Substitutions in a minibinder against a PIN domain protein

The target is a PIN domain-containing protein from the TACK group.

Target sequence: MALRAILDTRFYFSYYSPESRKVADWSRELVHKAVRGELPLASSTVTIAELYATMGRRLGIEAVRMRIASMKASNIGLIPVTEDVASLAGRISLRAPSVPLADALIAATARIHSNGVVVTDDEHFGLIEGIKARWMAKV

Starting binder sequence: SEVKILVYYLLENVSDPEFKIELVDHALDPYEEAVLAGKVNLDKIYEKAVNKFSDGKLKKAAKKATKKGKKHVDKVLAQ

This is the structural model for those sequences.
């Protein structure tokens, strides 16, 4: 089944620590649909690195490892940074130099694997051609 | 350690979507709390996790699954 969206690392921050009941309900519903096989979702393996880098000091390595195991148990795929993803991300960076490399890698993953659909509220994705950012919306 | 082994056992051995949803939504919260606090009182952590299941059938299944998981923890630690 073709992927419906790539979940930006930003999604997991809200899923694990929701800002409101509305965000909690929305993010949990996305994950529930993935568990049921109703919504084919994935993240880039870059997200693994970012989760360790941002949460690892506060939560410890084992807690982050548990969150990654939970994500994988939720039927959310993991897409490696392949040569074609890396090449596209490089071209994205040349055309939008203000976009962080991690965002360019996630965007490239989405352009190749999810028809450009990314679940994020990060405005950097608005600078990238072929990206359809979704946040607090139906995916 | 013991909490980690139990969590990975549960995540790998639960296939029922409703049970898995409850597990990933909030039944893991007590396990994560214990890791953050450096606590290893597994029985108290187990009770808190089971009590987060919303349905009596799911609670019974969670108790059964955790009992099997604790036997698995004992087997791993005995190696």

All structures and outcomes here are computed predictions, not measurements, and real binding may differ.

What does Y46M, in the binder's third helix, do to the starting design? Predicted affinity falls sharply. Y46 has no steady contact with the target, yet with methionine there the binder cannot be placed reliably. The contacts do not explain this, and the starting design remains the current lead.

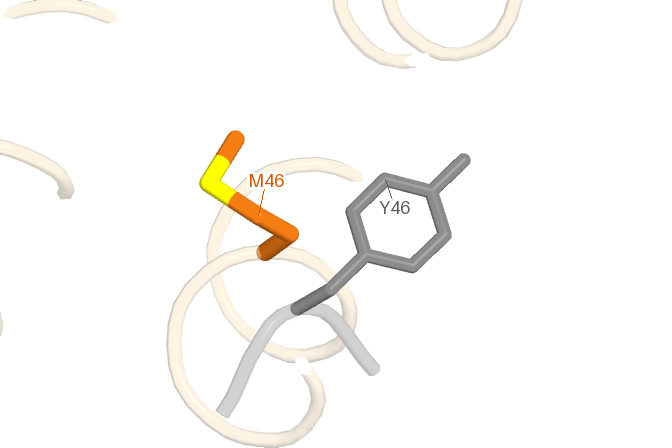
Y46M is overlaid on the earlier pose, old side chain gray and new one orange, with no target residue (otherwise blue) near enough to draw. The close-ups each come from a single predicted structure, whose polar contacts are dashed; the discussion ignores those that don't recur across predictions.

How does V3M, in the first helix, fare? It is predicted to be strongly deleterious. V3 only grazes target M66, and the methionine candidate has no convincing binding mode. The longer side chain may fit poorly in this arrangement.

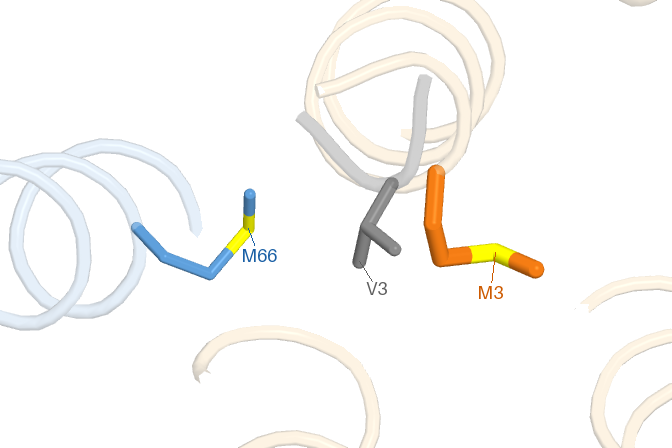
V3M is shown with target M66.

What follows from L36E, in the second helix? Predicted affinity falls. L36 lightly touches target R58 and L59, whereas glutamate leaves the binder's placement uncertain. An acid could in principle pair with R58, but it may be a poor neighbor for the nonpolar L59.

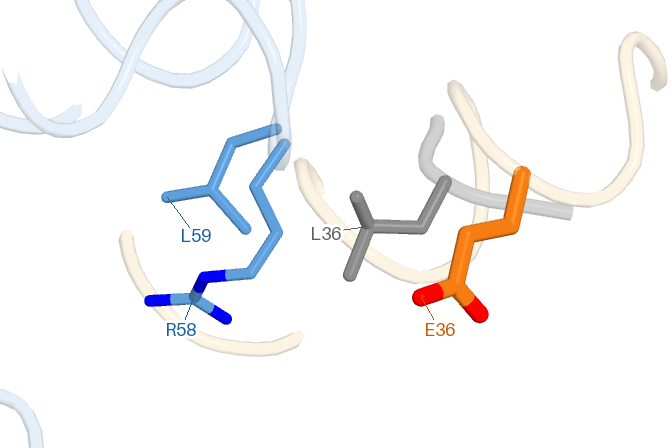
L36E is overlaid on the earlier pose beside target R58 and L59.

What if K4E reverses a charge in the first helix? Predicted affinity rises greatly, and this candidate becomes the current lead. K4 forms a salt bridge with target E62 while lying near the positive R65. E4 pairs with R65 instead, lies near the negative E62, and also rests against target M66.

The binder shifts as well. Its S1 gains a hydrogen bond to target E62, V3 settles against target M66, and P17 meets target V35. Meanwhile binder L11 leaves target S70 and A73, and binder K20 leaves target V35. Since one like-charge neighbor replaces another, the benefit may come from the added packing and new pose as much as from the salt bridge.

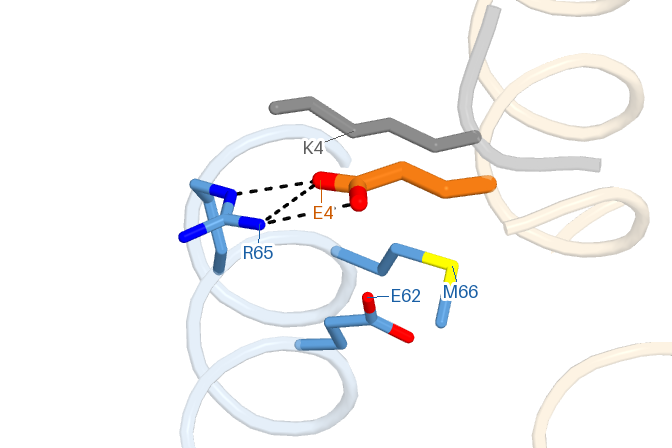
K4E is shown with target E62, R65 and M66.

Does K20R, in the second helix, make a difference? Predicted affinity drops steeply. K20 now has no lasting target contact, and arginine only brushes target A73. Elsewhere, binder E4 gains packing with target E62, but binder D25 loses its salt bridge to target R67. That indirect loss may account for the cost.

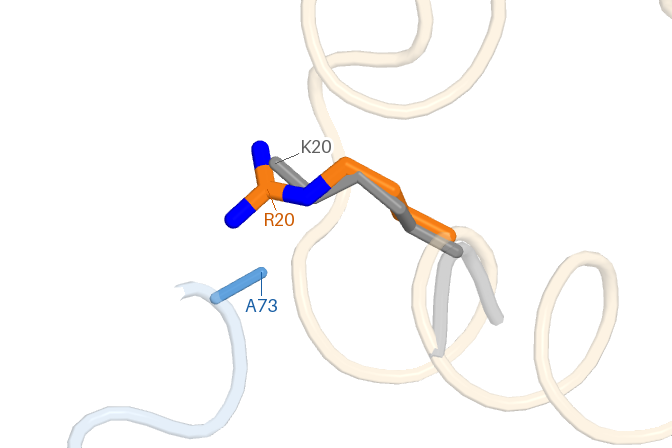
K20R is shown with target A73.

What about V24T, in the same helix? The prediction is strongly deleterious. V24 just reaches target S70, and with threonine no dependable pose emerges. The two side chains are similar in size, which suggests that a hydroxyl is unwelcome where a methyl group sits.

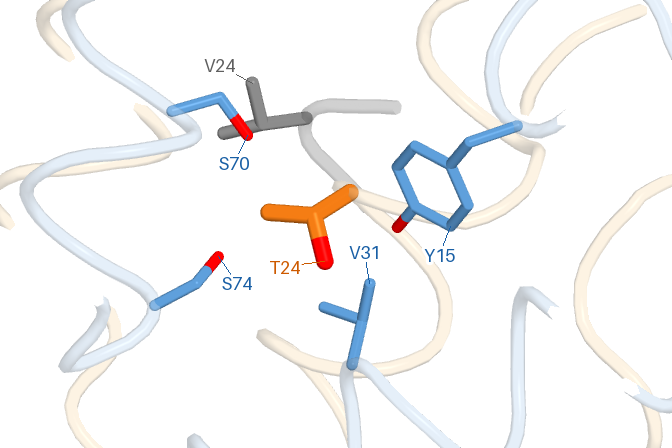
V24T is overlaid on the earlier pose among target Y15, V31, S70 and S74.

How does the second helix take the charge reversal E32K? Predicted affinity falls a long way. E32 lies against target L59 and forms a salt bridge with target R67, while the lysine candidate cannot be positioned with confidence. Lysine probably turns the attraction to R67 into repulsion.

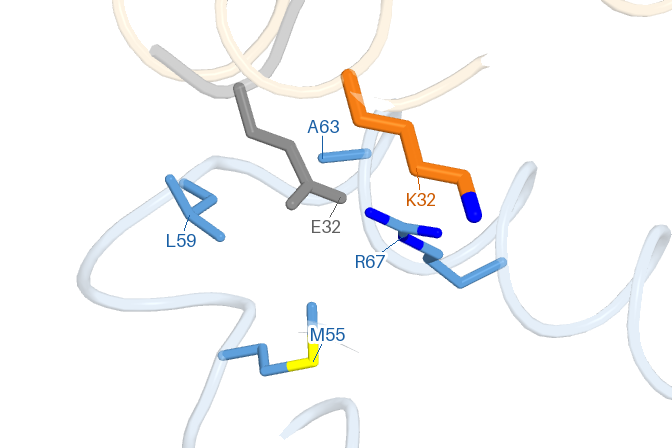
E32K is overlaid on the earlier pose near target M55, L59, A63 and R67.

What happens with E22M, also in the second helix? A large fall in affinity is predicted. E22 forms a salt bridge with target R28 and both hydrogen-bonds to and leans on target H32. With methionine, the pose becomes doubtful. It has comparable length but no carboxylate, so the polar interactions are the likely loss.

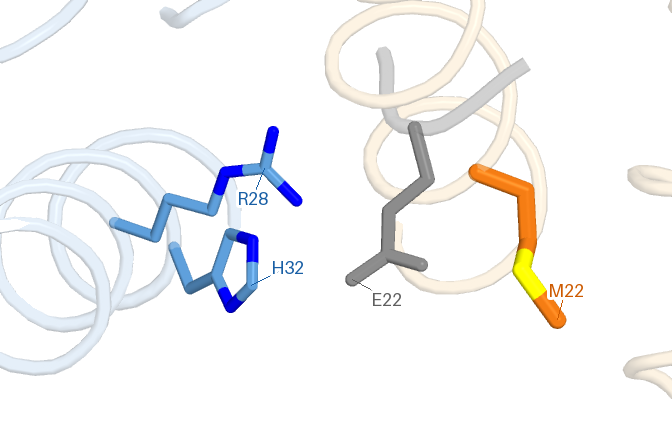
E22M is shown with target R28 and H32.

What comes of removing a second-helix hydroxyl with Y31F? It is predicted to be highly deleterious. Y31 sits against target A63 and M66, but phenylalanine only skims M66. The binder moves, recovering the starting contacts of its L11 and K20 while P17 loses target V35 and E18 loses target H32. The hydroxyl may help orient the ring, although it has no steady hydrogen bond to the target in the current lead.

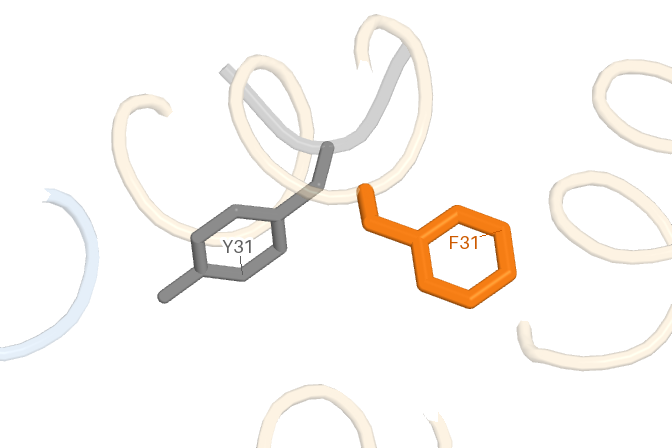
Y31F is shown with the old binder overlaid on the new pose and no target residue near enough to draw.

How does a small polar residue fare in E22S? Predicted affinity falls sharply. The contacts of E22 with target R28 and H32 give way to an uncertain binding mode. Serine can form hydrogen bonds, but it presumably lacks the reach, as well as the charge, to replace glutamate.

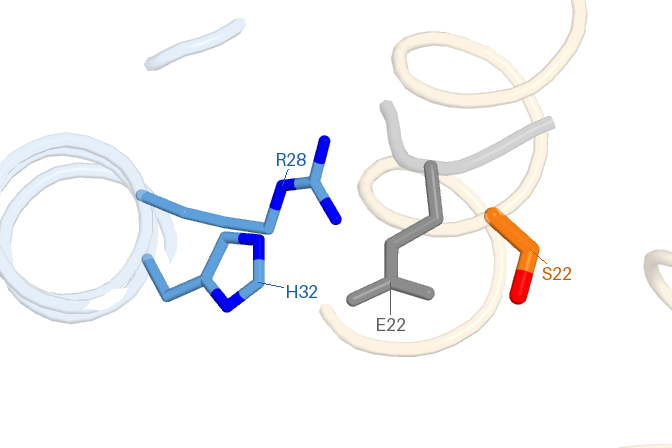
E22S is shown with target R28 and H32.

What is the effect of P17G, near the start of the second helix? It is predicted to be strongly deleterious. Proline nestles against target V35, which glycine hardly reaches. The pose shifts, breaking the hydrogen bond from binder E18 to target H32 and the salt bridge from binder E22 to target R28. Proline's rigid ring may both supply packing and steady this end of the helix.

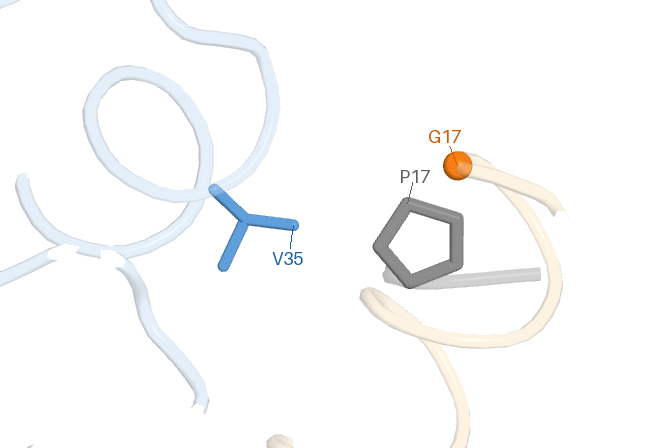
P17G is shown with target V35.

What if D25Q puts an amide midway along the second helix? Predicted affinity falls heavily. D25 hydrogen-bonds to target Y15 and S70, presses against Y15, and pairs with target R67. The glutamine candidate finds no reliable placement. Being longer and neutral, glutamine probably disturbs both the geometry and the charge pairing.

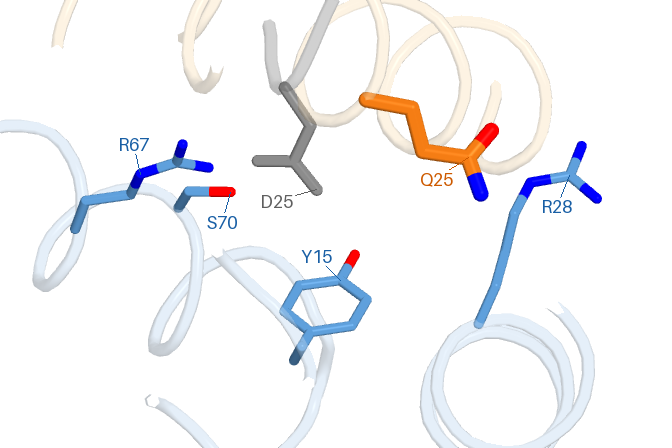
D25Q is overlaid on the earlier pose among target Y15, R28, R67 and S70.

How does added bulk from V35F, late in the binder's second helix, play out? The predicted loss of affinity is large. The binder's valine contacts target L59, and phenylalanine leaves the complex poorly defined. Both are nonpolar, so the likely trouble is too little room for the ring.

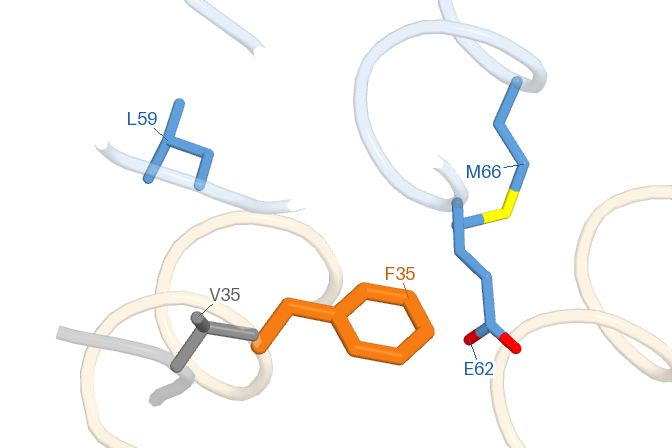
Binder V35F is overlaid on the earlier pose near target L59, E62 and M66.

What does Y46M do with K4E in place? Predicted affinity rises, and the current lead now carries both substitutions. Neither tyrosine nor methionine at this third-helix position keeps contact with the target, but binder Y31 gains a hydrogen bond to target E62. An adjustment within the binder may be responsible. The same substitution is predicted to be strongly deleterious in the starting design, so its effect depends on the surrounding sequence.

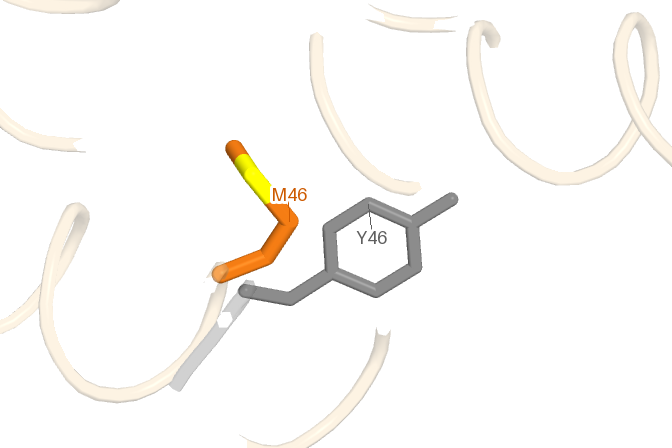
Y46M is shown with no target residue near enough to draw.

How does P17G fare alongside K4E and Y46M? Predicted affinity again falls steeply. Proline still rests on target V35 in the current lead, and this time glycine yields no trustworthy pose. Lost packing and added backbone flexibility remain plausible causes.

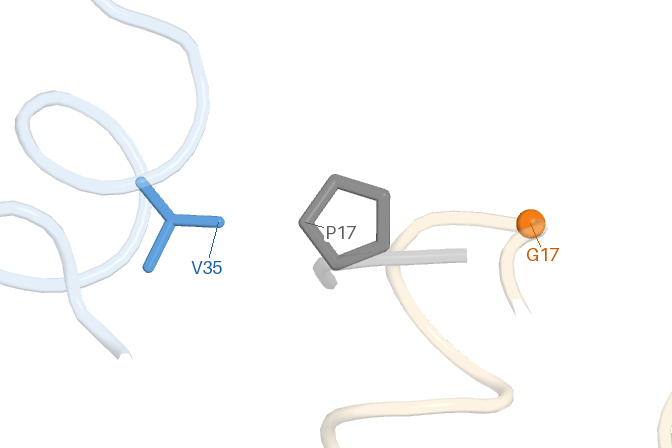
P17G is overlaid on the earlier pose beside target V35.

What results from trimming a side chain with E22A? It is predicted to be highly deleterious. Alanine keeps none of glutamate's contacts with target R28 and H32. The binder shifts, restoring the starting contacts of its L11 and K20 but losing V3 against target M66, P17 against target V35, and the E18 hydrogen bond to target H32. Methionine, serine and alanine all fare badly here, which points to a need for the carboxylate.

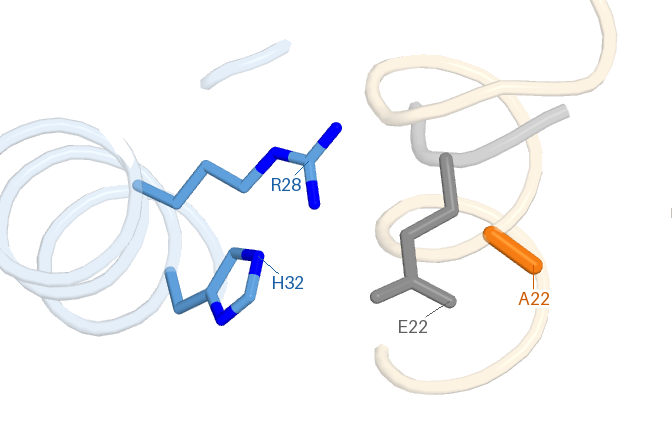
E22A is shown with target R28 and H32.

What does V3M do in the current lead? It is predicted to be about neutral and is not carried forward. Valine and methionine both lie against target M66. This pose seems to accommodate either nonpolar side chain, unlike that of the starting design.

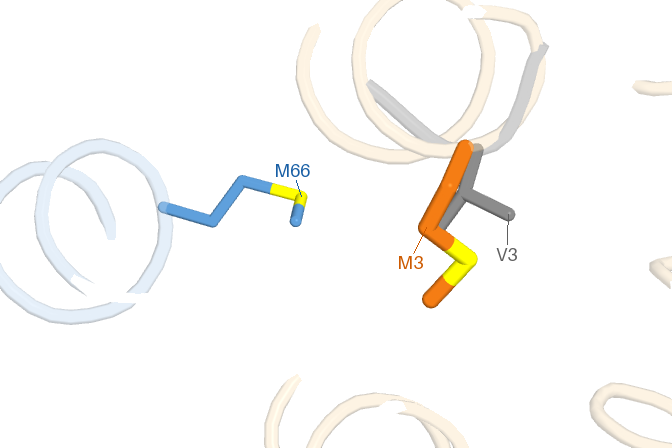
V3M is shown with target M66.

And how does K20R behave with Y46M present? Predicted affinity is essentially unchanged, so lysine stays. Arginine again brushes target A73, where lysine has no steady contact. Binder Y31 loses its hydrogen bond to target E62 at little apparent cost, which cautions against crediting that bond alone for the effect of Y46M.

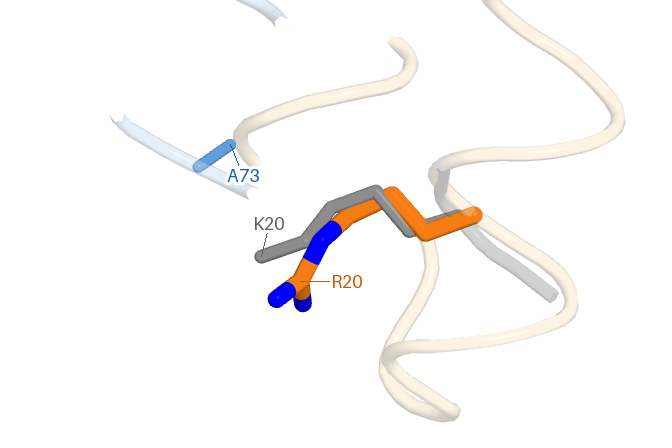
K20R is shown with target A73.

Does L77A, in the fourth helix, change anything? Predicted affinity holds about level, and the current lead stays. Neither leucine nor alanine has a lasting contact with the target, consistent with a position that contributes little to the interface.

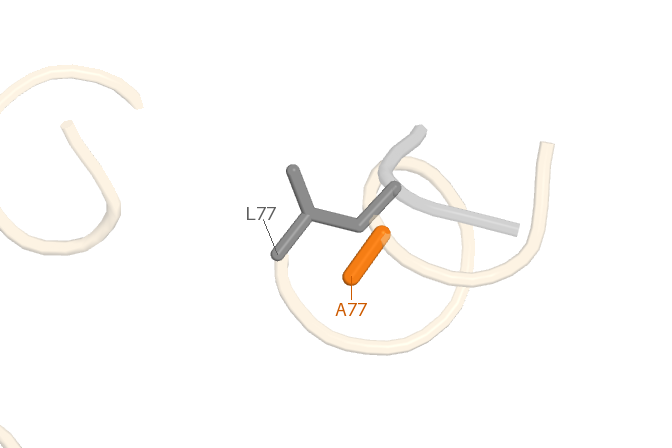
L77A is shown with no target residue near enough to draw.

The best design overall carries K4E and Y46M. Its predicted affinity is far above that of the start, and its interface is modelled with confidence.

Final binder sequence: SEVEILVYYLLENVSDPEFKIELVDHALDPYEEAVLAGKVNLDKIMEKAVNKFSDGKLKKAAKKATKKGKKHVDKVLAQ

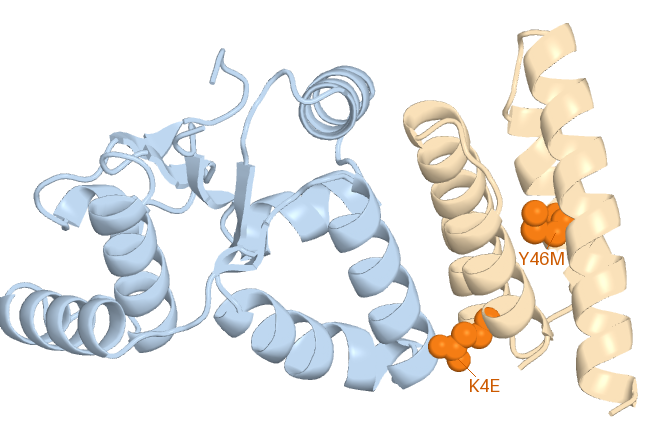
The final complex is shown with the target pale blue, the binder pale orange, and the K4E and Y46M side chains as orange spheres.

Against this target, the predictions favor a second helix that presents acids to the target's arginines. Binder E18 pairs with target R36 and binder E22 with target R28, and both hydrogen-bond to target H32. Binder D25, D29 and E32 gather around target R67, with D25 also bonding to target Y15 and S70. In the first helix, E4 pairs with target R65. Substitutions support the choices at binder positions 4, 22, 25 and 32, while the roles of E18 and D29 rest on modelled contacts alone.

The predictions also favor well-fitted nonpolar packing. Binder V3, V7, L28 and Y31 surround target M66, binder Y8 and L11 cover target A69, and binder I21 meets target A73 and S74. At the ends of the second helix, P17 rests on target V35, and binder V35 and L36 on target L59. Away from the interface, methionine is preferred at binder position 46 once E4 is present.

The changes to avoid in the binder are neutralizing E22 or D25, reversing the charge of E32, making V24 or L36 polar, putting phenylalanine at 31 or 35, and replacing P17 with glycine. Substitutions at positions 3, 20 and 46 are best judged afresh in each design, because their predicted effects change with the rest of the sequence.